# Antibody variants against a bacterial transcriptional accessory protein

The target is a bacterial transcriptional accessory protein: MNEKNQPQPQNLKVEVPNEEGFIKYSNFVIVSHSPEELVIDFARIMPGQEGAKVVSRIVMTPKNAKMFMKALENNIENFEKKFGDIALPDNVGFNTPGGVIQ

The starting antibody Fv, with its heavy (HC) and light (LC) chains each numbered sequentially: VH: QITLKESGPTLVKPTQTLTLTCTVSGFSLTDHTVNWIRQPPGKALEWLGVIWSSGGTDYNAAFMSRLTITKDNSKNQVVLTMNNMDPVDTATYYCARLDFDSVDDPEAYWGQGTLVTVSS VL: DIQMTQSPSSLSASVGDRVTITCKASQDVYDFLAWYQQKPGKAPKLLIYDADDRATGVPDRFSGSGYGTDFTFTISSLQPEDIATYFCQQYFDLPYTFGQGTKLEIK

Computed backbone of the complex, before any changes:
């Protein structure tokens, strides 16, 4: 049995909570790090409101965050093949600490 | 502690201009938005517009041609001006601070409302 | 504008009953949905925000659910003081829009 890249999980069950409060809308993300961790703050900006609200904070090891980045990129590529290219504004999020502006 | 109170005339003739004042207490107008919302008798609430902490405004397109919202931060007053009143504009008018972006205490603060009747 | 359609328009129930009110948005508002209680001659009082979160001081018998376009407000065990009109509000887009209300009576 050879594993070229990663261990394959055995007997892994993935359960998704069926509670309504588990699902959160996010349109703004702040990414920060220390040497040991990356922190991803999923936030929302709301019309008629002056502030953004963080609705979920996720902490990952640097390795897991890099794997997440690659998985997200691949999924977006598949999305674009199926539904067309996603247009982005110029210079989105590159001049802000960890944010993606919609 | 946090309060908003509407004041102004309760009877207005058609074509006249309505001016309502919202006096706030317990917070600074430099830190929060204030909304104007009305409720015609027996009908749904209608959002009229908002004034931002900066003094900028956004209006409901249905009213924007005759609606102006201004404020005086030092007097804690927000003023609604609505031109060319018509009997269909008869409603209870509210000012409100709607804090849906707060993680600590998301709250809606409404004034008690003032009924404005537009009639000959 | 996002249209909010509420049902029923009026409702009569007994103390202790479970009461359910629905609100439907004309387009996706995700979880940007609030529920209010309004008693005659009074300003609206916020009960539920973000579709399912109770405002501070609101009793546990009040709850909300839903995501997207279909939302439900529930009173698990109706109390005499719950006589009021209840309505939803979306805050996903301006203008903010409101349901027409459900008048709740106790019998």
């Amino acid at each position: 049995m050879n594993e070229k890249n990663q261990p394959q999980p055995q007997n892994l069950k993935v359960e998704v909570p069926n509670e309504e409060g588990f699902i959160k809308y996010s349109n703004f993300v702040i990414v920060s790090h220390s040497p040991e961790e990356l922190v991803i703050d999923f936030a929302r900006i709301m019309p008629g409101q002056e502030g953004a609200k963080v609705v979920s904070r996720i902490v990952m090891t640097p390795k897991n965050a890099k794997m997440f980045m690659k998985a997200l990129e691949n999924n977006i590529e598949n999305f674009e093949k199926k539904f067309g290219d996603i247009a982005l504004p110029d210079n989105v999020g590159f001049n802000t600490p960890g944010g993606v502006i919609q | 502690q946090i309060t908003l109170k509407e004041s102004g005339p309760t009877l207005v003739k058609p074509t006249q201009t309505l001016t309502l004042t919202c006096t706030v207490s317990g917070f600074s107008l430099t830190d929060h938005t204030v909304n104007w919302i009305r409720q015609p008798p027996g009908k749904a609430l209608e959002w009229l517009g908002v004034i931002w902490s900066s003094g900028g405004t956004d209006y409901n397109a249905a009213f924007m041609s005759r609606l102006t919202i201004t404020k005086d931060n030092s007097k804690n007053q927000v003023v609604l001006t609505m031109n060319n009143m018509d009997p269909v504009d008869t409603a209870t008018y509210y000012c409100a601070r709607l804090d849906f972006d707060s993680v600590d205490d998301p709250e809606a603060y409404w004034g008690q409302g003032t009924l404005v009747t537009v009639s000959s | 504008d996002i249209q909010m359609t509420q049902s029923p328009s009026s409702l009569s129930a007994s103390v202790g009953d479970r009461v359910t009110i629905t609100c439907k948005a004309s387009q996706d508002v995700y979880d940007f949905l609030a529920w209010y209680q309004q008693k005659p001659g009074k300003a609206p009082k916020l009960l539920i925000y973000d579709a399912d979160d109770r405002a501070t001081g609101v009793p546990d018998r009040f709850s909300g659910s839903g995501y997207g376009t279909d939302f439900t407000f529930t009173i698990s065990s109706l109390q005499p003081e719950d006589i009021a009109t209840y309505f939803c509000q979306q805050y996903f887009d301006l203008p903010y829009t409101f349901g027409q209300g459900t008048k709740l009576e106790i019998k």

Every structure and every effect on binding described here is predicted by computation, not measured.

## The light-chain loops

Q: The starting design is our first reference. What happens with LC Y91L, in CDR-L3?

A: The variant ranks far lower and is set aside. LC Tyr91 rests against target Met46, and with leucine there the antibody cannot be placed reliably on the target. The aromatic ring may support both that contact and the surrounding loops, though there is no trustworthy structure to confirm it.

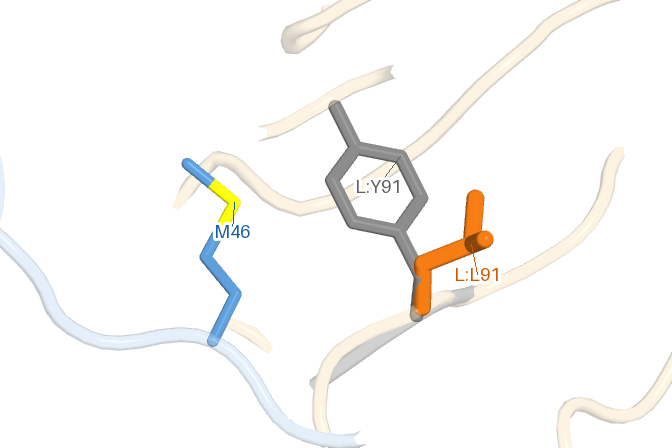
LC Y91L, overlaid on the reference pose near target Met46, with the old side chain gray, the new one orange and the target's residues blue. In every panel, a dashed line is a polar contact in that particular model; the discussion ignores those that don't recur across predictions.

Q: Does LC D31Q, which removes a charge from CDR-L1, make a difference?

A: The rank hardly moves, and the reference stays. LC Asp31 forms a salt bridge with target Arg44, whereas glutamine only grazes target Lys24, Tyr25 and Val55. LC Asp50 also loses its bridge to that arginine, but LC Phe92 gains packing and a backbone hydrogen bond with it, which may compensate.

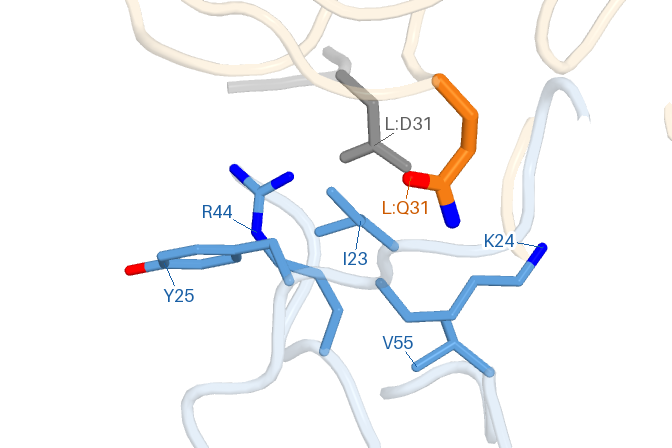
LC D31Q with target Ile23, Lys24, Tyr25, Arg44 and Val55.

Q: What about LC D52T, in CDR-L2?

A: This variant is expected to be a stronger binder and becomes the reference. The aspartate hydrogen-bonds to the backbone of target Gly21. Threonine instead lies against target Glu20 and Gly21, and LC Gly66 gains a backbone hydrogen bond to that glutamate. A neutral side chain probably sits more comfortably beside an acidic residue than another acid does.

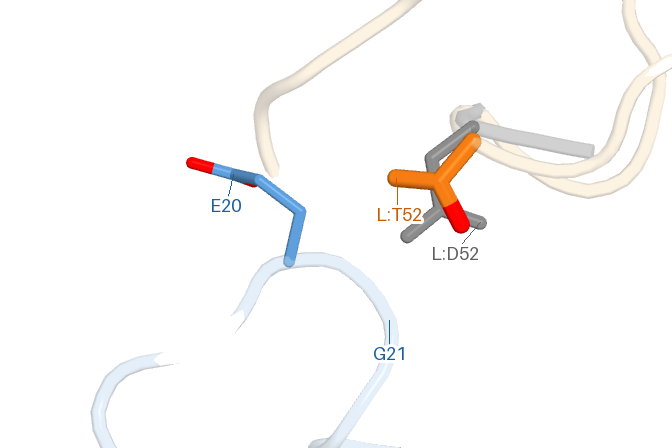
LC D52T beside target Glu20 and Gly21.

## CDR-H3 and its light-chain neighbours

Q: How does HC D101N, an acid-to-amide mutation in CDR-H3, fare?

A: The modelled interaction is about as strong as before, so aspartate stays. Both residues hydrogen-bond to target Gln49 and Gly51. Asparagine adds contacts with target Met46, Glu50 and Ala52, while LC Leu94 loses its contact with target Gly48. The charge appears dispensable.

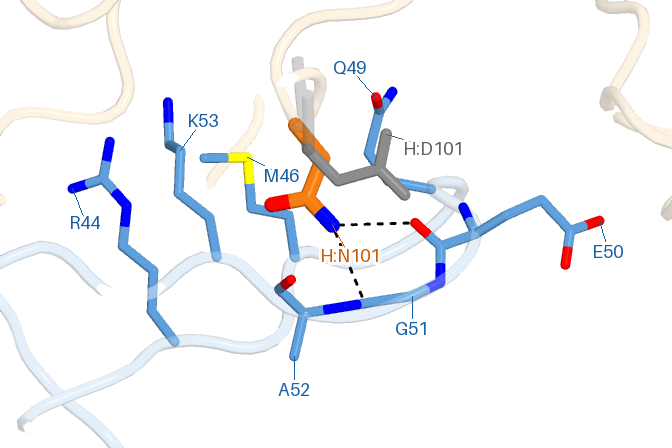
HC D101N among target residues including Met46, Gln49, Glu50 and Gly51.

Q: Suppose one step combines HC F100L in CDR-H3 with LC Y96R in CDR-L3. What follows?

A: The pair ranks far lower, and neither mutation is kept. In the reference, HC Phe100 contacts target Gln49 and Lys53, and LC Tyr96 hydrogen-bonds to target Pro47 and Gln49. The variant yields no dependable arrangement. Losing two rings and adding a charge may disrupt the fit around this target loop, but the two mutations cannot be judged separately.

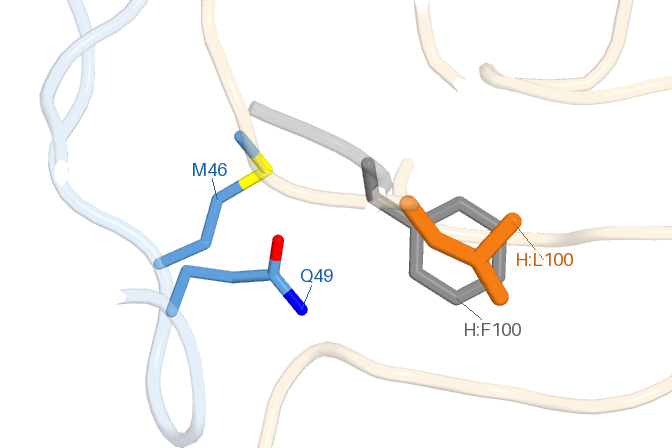
HC F100L, overlaid on the reference pose, with target Met46 and Gln49.

Q: And HC F100G on its own?

A: A much weaker binder is predicted, so phenylalanine remains. HC Phe100 makes backbone hydrogen bonds with target Gln49 and Lys53 and leans against the glutamine. With glycine, the binding geometry becomes uncertain. Glycine removes bulk and frees the backbone, so the loop may no longer hold its shape.

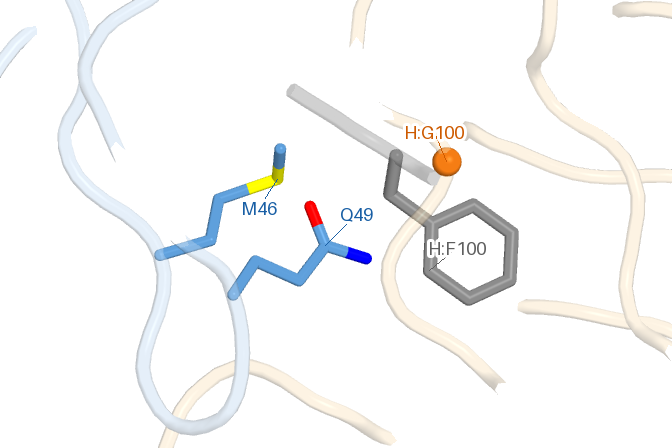
HC F100G near target Met46 and Gln49.

Q: LC F32I trades a CDR-L1 ring for a branched side chain. Which way does it go?

A: The modelled interaction gets stronger, making this the new reference. Isoleucine touches the same target residues as phenylalanine: Tyr25, Arg44 and Met46. The differences lie nearby. HC Asp101 leaves target Gly51, gaining a salt bridge to target Arg44 and packing against Lys53. LC Phe92 reaches target Met46, while HC Phe100 loses its backbone bond to target Lys53. The smaller hydrophobic residue plausibly lets its neighbours settle into a better fit.

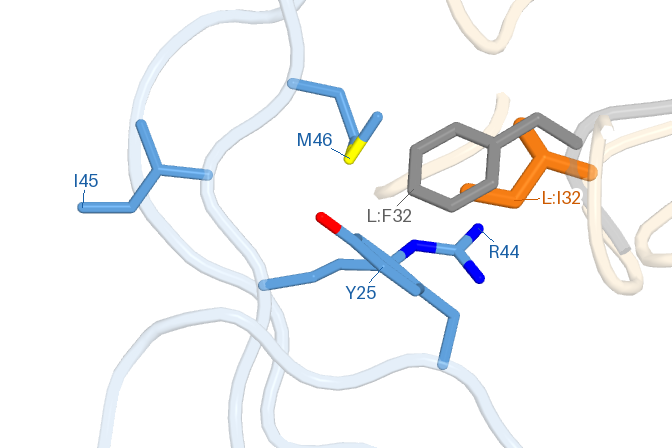
LC F32I with target Tyr25, Arg44, Ile45 and Met46.

Q: In this setting, what does HC D101S do?

A: It ranks about level with the reference and is not adopted. Serine keeps the backbone hydrogen bond to target Gln49 but gives up the packing and the new salt bridge to target Arg44. That bridge alone is therefore unlikely to explain the previous step.

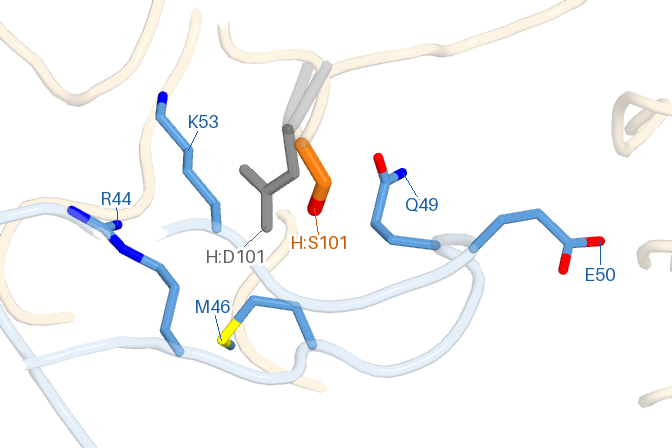
HC D101S with target Arg44, Met46, Gln49, Glu50 and Lys53.

## The heavy-chain loops and CDR-L1

Q: What comes of introducing two tyrosines, HC W52Y in CDR-H2 and LC D31Y in CDR-L1?

A: The design ranks higher, and both mutations enter the reference. HC Tyr52 keeps the tryptophan's packing against target Gly48 and Glu50, loses that against Gln49, and adds a hydrogen bond to the Gly48 backbone. LC Tyr31 replaces the salt bridge to target Arg44 with a hydrogen bond, retains a bond to the target Tyr25 backbone, and lies against target Lys24 and Tyr25. LC Thr52 loses touch with target Gly21. Tyrosine's mix of ring and hydroxyl could suit either site, and this step cannot divide the credit.

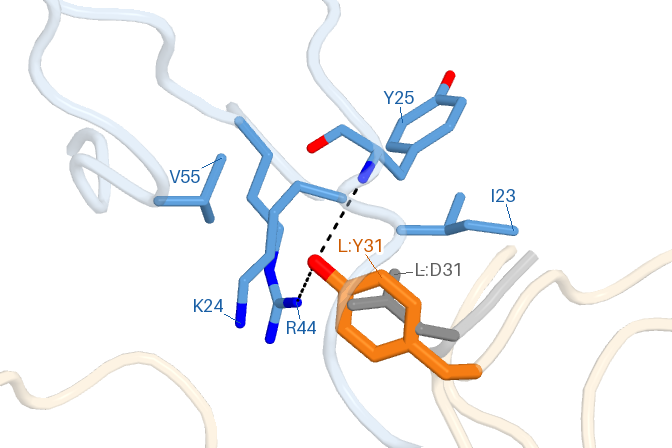
LC D31Y with target Ile23, Lys24, Tyr25, Arg44 and Val55.

Q: How does CDR-H3 respond to the smaller, more polar side chain of HC L98S?

A: Predicted binding is essentially unchanged, and leucine stays. Either residue makes a backbone hydrogen bond to target Gln49, which probably explains why the side chain matters little.

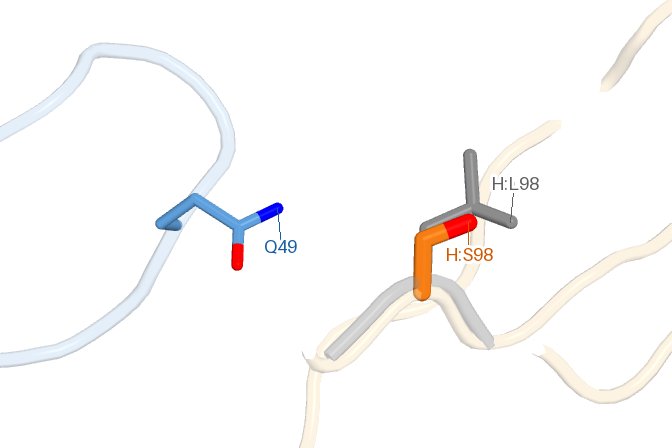
HC L98S beside target Gln49.

Q: What is the effect of HC T33S, which removes a methyl group from CDR-H1?

A: The two designs rank alike, so the reference stands. Serine preserves threonine's packing against target Glu50 and adds a hydrogen bond to it, but HC Tyr52 loses contact with the same glutamate. Gain and loss may cancel.

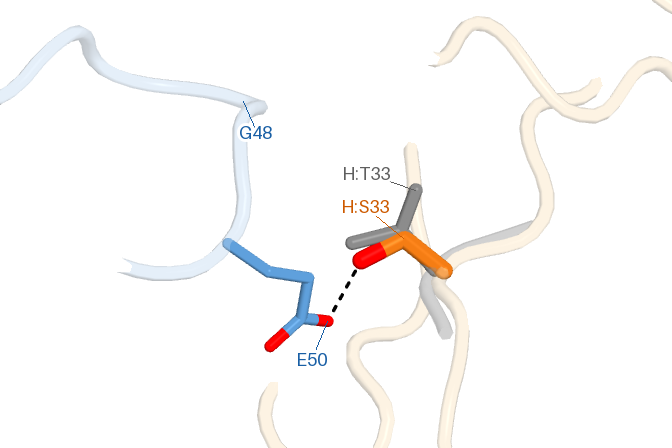
HC T33S near target Gly48 and Glu50.

Q: Back in CDR-H3, what would you expect of HC D101Y?

A: The modelled interaction gets weaker, and the mutation is dropped. Tyrosine exchanges the salt bridge to target Arg44 for a hydrogen bond and spreads onto target Ile45, Met46 and Ala52, while LC Tyr96 gains a bond to target Gly48. Yet the backbone hydrogen bond to target Gln49, shared by aspartate, asparagine and serine, disappears. The large ring may displace the loop, at a cost that broader contact does not repay.

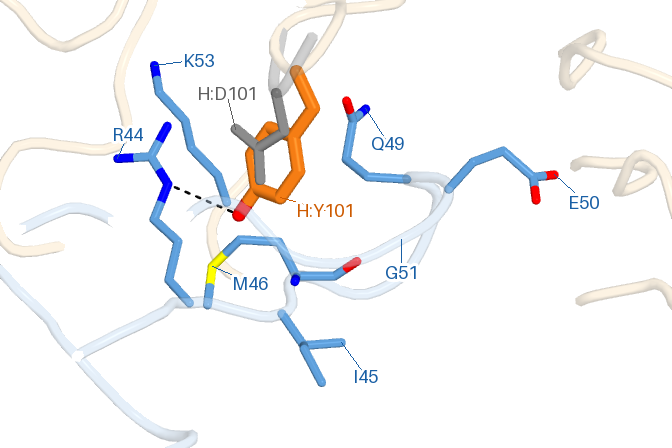
HC D101Y among target residues including Arg44, Ile45, Met46 and Gln49.

Q: Where does HC F100M land?

A: It ranks roughly even with the reference, which keeps phenylalanine. Methionine only brushes target Gln49 and Lys53, lacking the phenylalanine's packing and backbone bond to the glutamine, and HC Asp101 loses its contact with the lysine. These losses do not explain the even result. Taken with the glycine variant, it suggests that bulk matters here more than a particular contact.

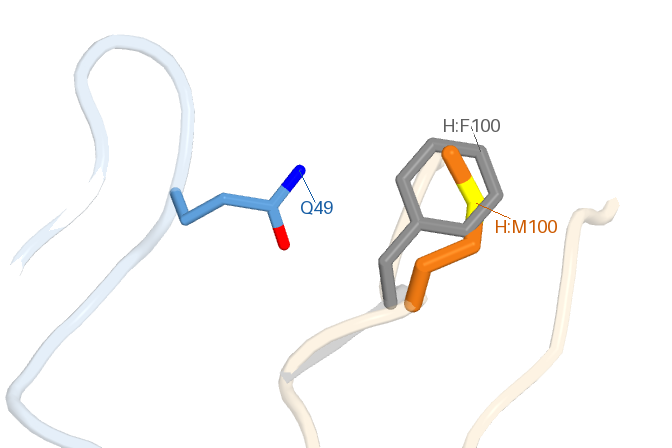
HC F100M beside target Gln49.

## CDR-L3 and CDR-L1

Q: LC Y96F removes a hydroxyl from CDR-L3. Does that matter?

A: The variant is expected to bind about equally well and is not carried forward. Hydrogen bonds to target Gln49 and the Pro47 backbone give way to packing against target Gly48. The hydroxyl seems optional when the ring remains.

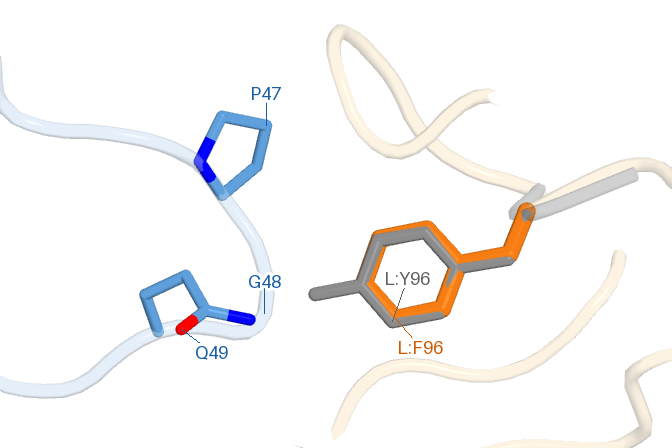
LC Y96F with target Pro47, Gly48 and Gln49.

Q: What if CDR-L1 takes LC Y31Q?

A: There is little change in rank, and tyrosine stays. Glutamine still touches target Lys24 and bonds to the Tyr25 backbone, but loses the packing against that tyrosine and the bond to target Arg44. Glutamine has now matched both aspartate and tyrosine here. That hints that HC W52Y mattered more in the earlier pair, although the comparisons use different references.

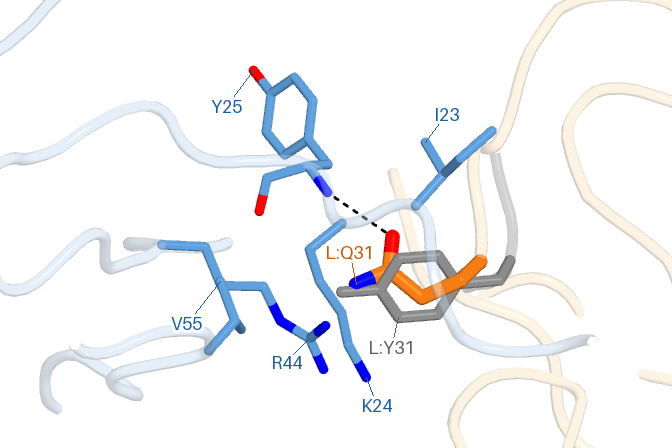
LC Y31Q with target Ile23, Lys24, Tyr25, Arg44 and Val55.

Q: How does LC F92N, placing a small amide in CDR-L3, compare?

A: It is expected to be a weaker binder, so the reference holds. LC Phe92 lies against target Tyr25 and Met46, while asparagine reaches only the methionine. A short polar side chain probably covers this hydrophobic patch poorly.

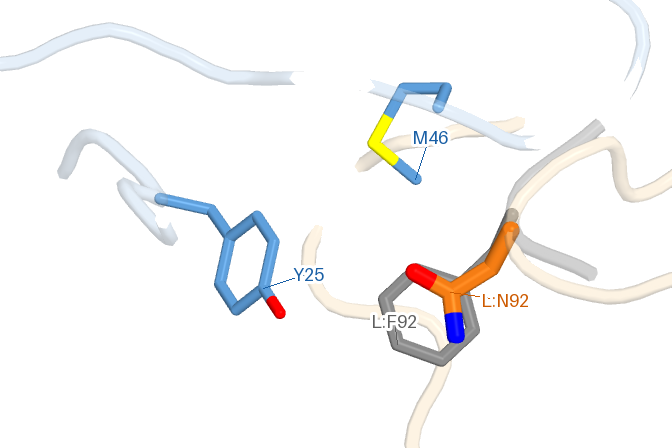
LC F92N beside target Tyr25 and Met46.

## The whole interface

The best design carries HC W52Y with LC D31Y, F32I and D52T. It ranks far higher than the start, and its interface is predicted with moderate confidence.

Its sequence is: VH: QITLKESGPTLVKPTQTLTLTCTVSGFSLTDHTVNWIRQPPGKALEWLGVIYSSGGTDYNAAFMSRLTITKDNSKNQVVLTMNNMDPVDTATYYCARLDFDSVDDPEAYWGQGTLVTVSS VL: DIQMTQSPSSLSASVGDRVTITCKASQDVYYILAWYQQKPGKAPKLLIYDATDRATGVPDRFSGSGYGTDFTFTISSLQPEDIATYFCQQYFDLPYTFGQGTKLEIK

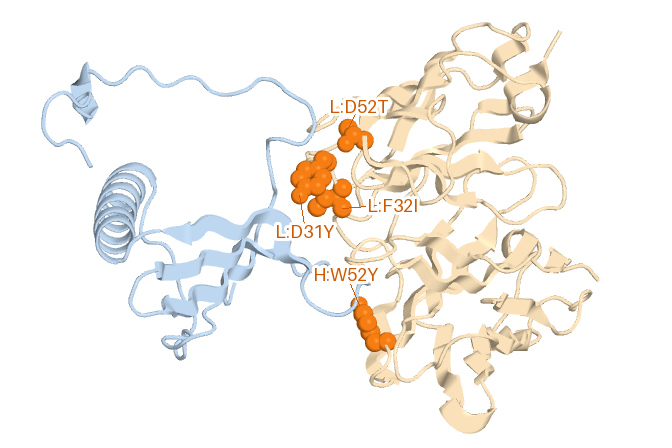
The final complex, with the target pale blue, the binder pale orange and side chains that differ from the start as orange spheres.

Around target Tyr25, Arg44 and Met46, the predictions favor fitted hydrophobic packing: isoleucine over phenylalanine at LC 32, and phenylalanine over asparagine at LC 92. Tyrosine is strongly preferred to leucine at LC 91, while LC 31 accepts tyrosine or glutamine. Beside target Glu20, neutral threonine suits LC 52 better than aspartate. LC Asp50 pairs with target Arg44 and Lys53, though no step tests its importance.

Along the target loop from Pro47 to Glu50, they favor a bulky hydrophobic residue at HC 100 and a compact polar one at HC 101 that preserves the backbone bond to target Gln49. Tyrosine at HC 52 is supported as part of a pair, and either tyrosine or phenylalanine serves at LC 96. HC 33 and HC 98 tolerate serine. The changes to avoid here are glycine at HC 100, tyrosine at HC 101, and the combination of HC F100L with LC Y96R.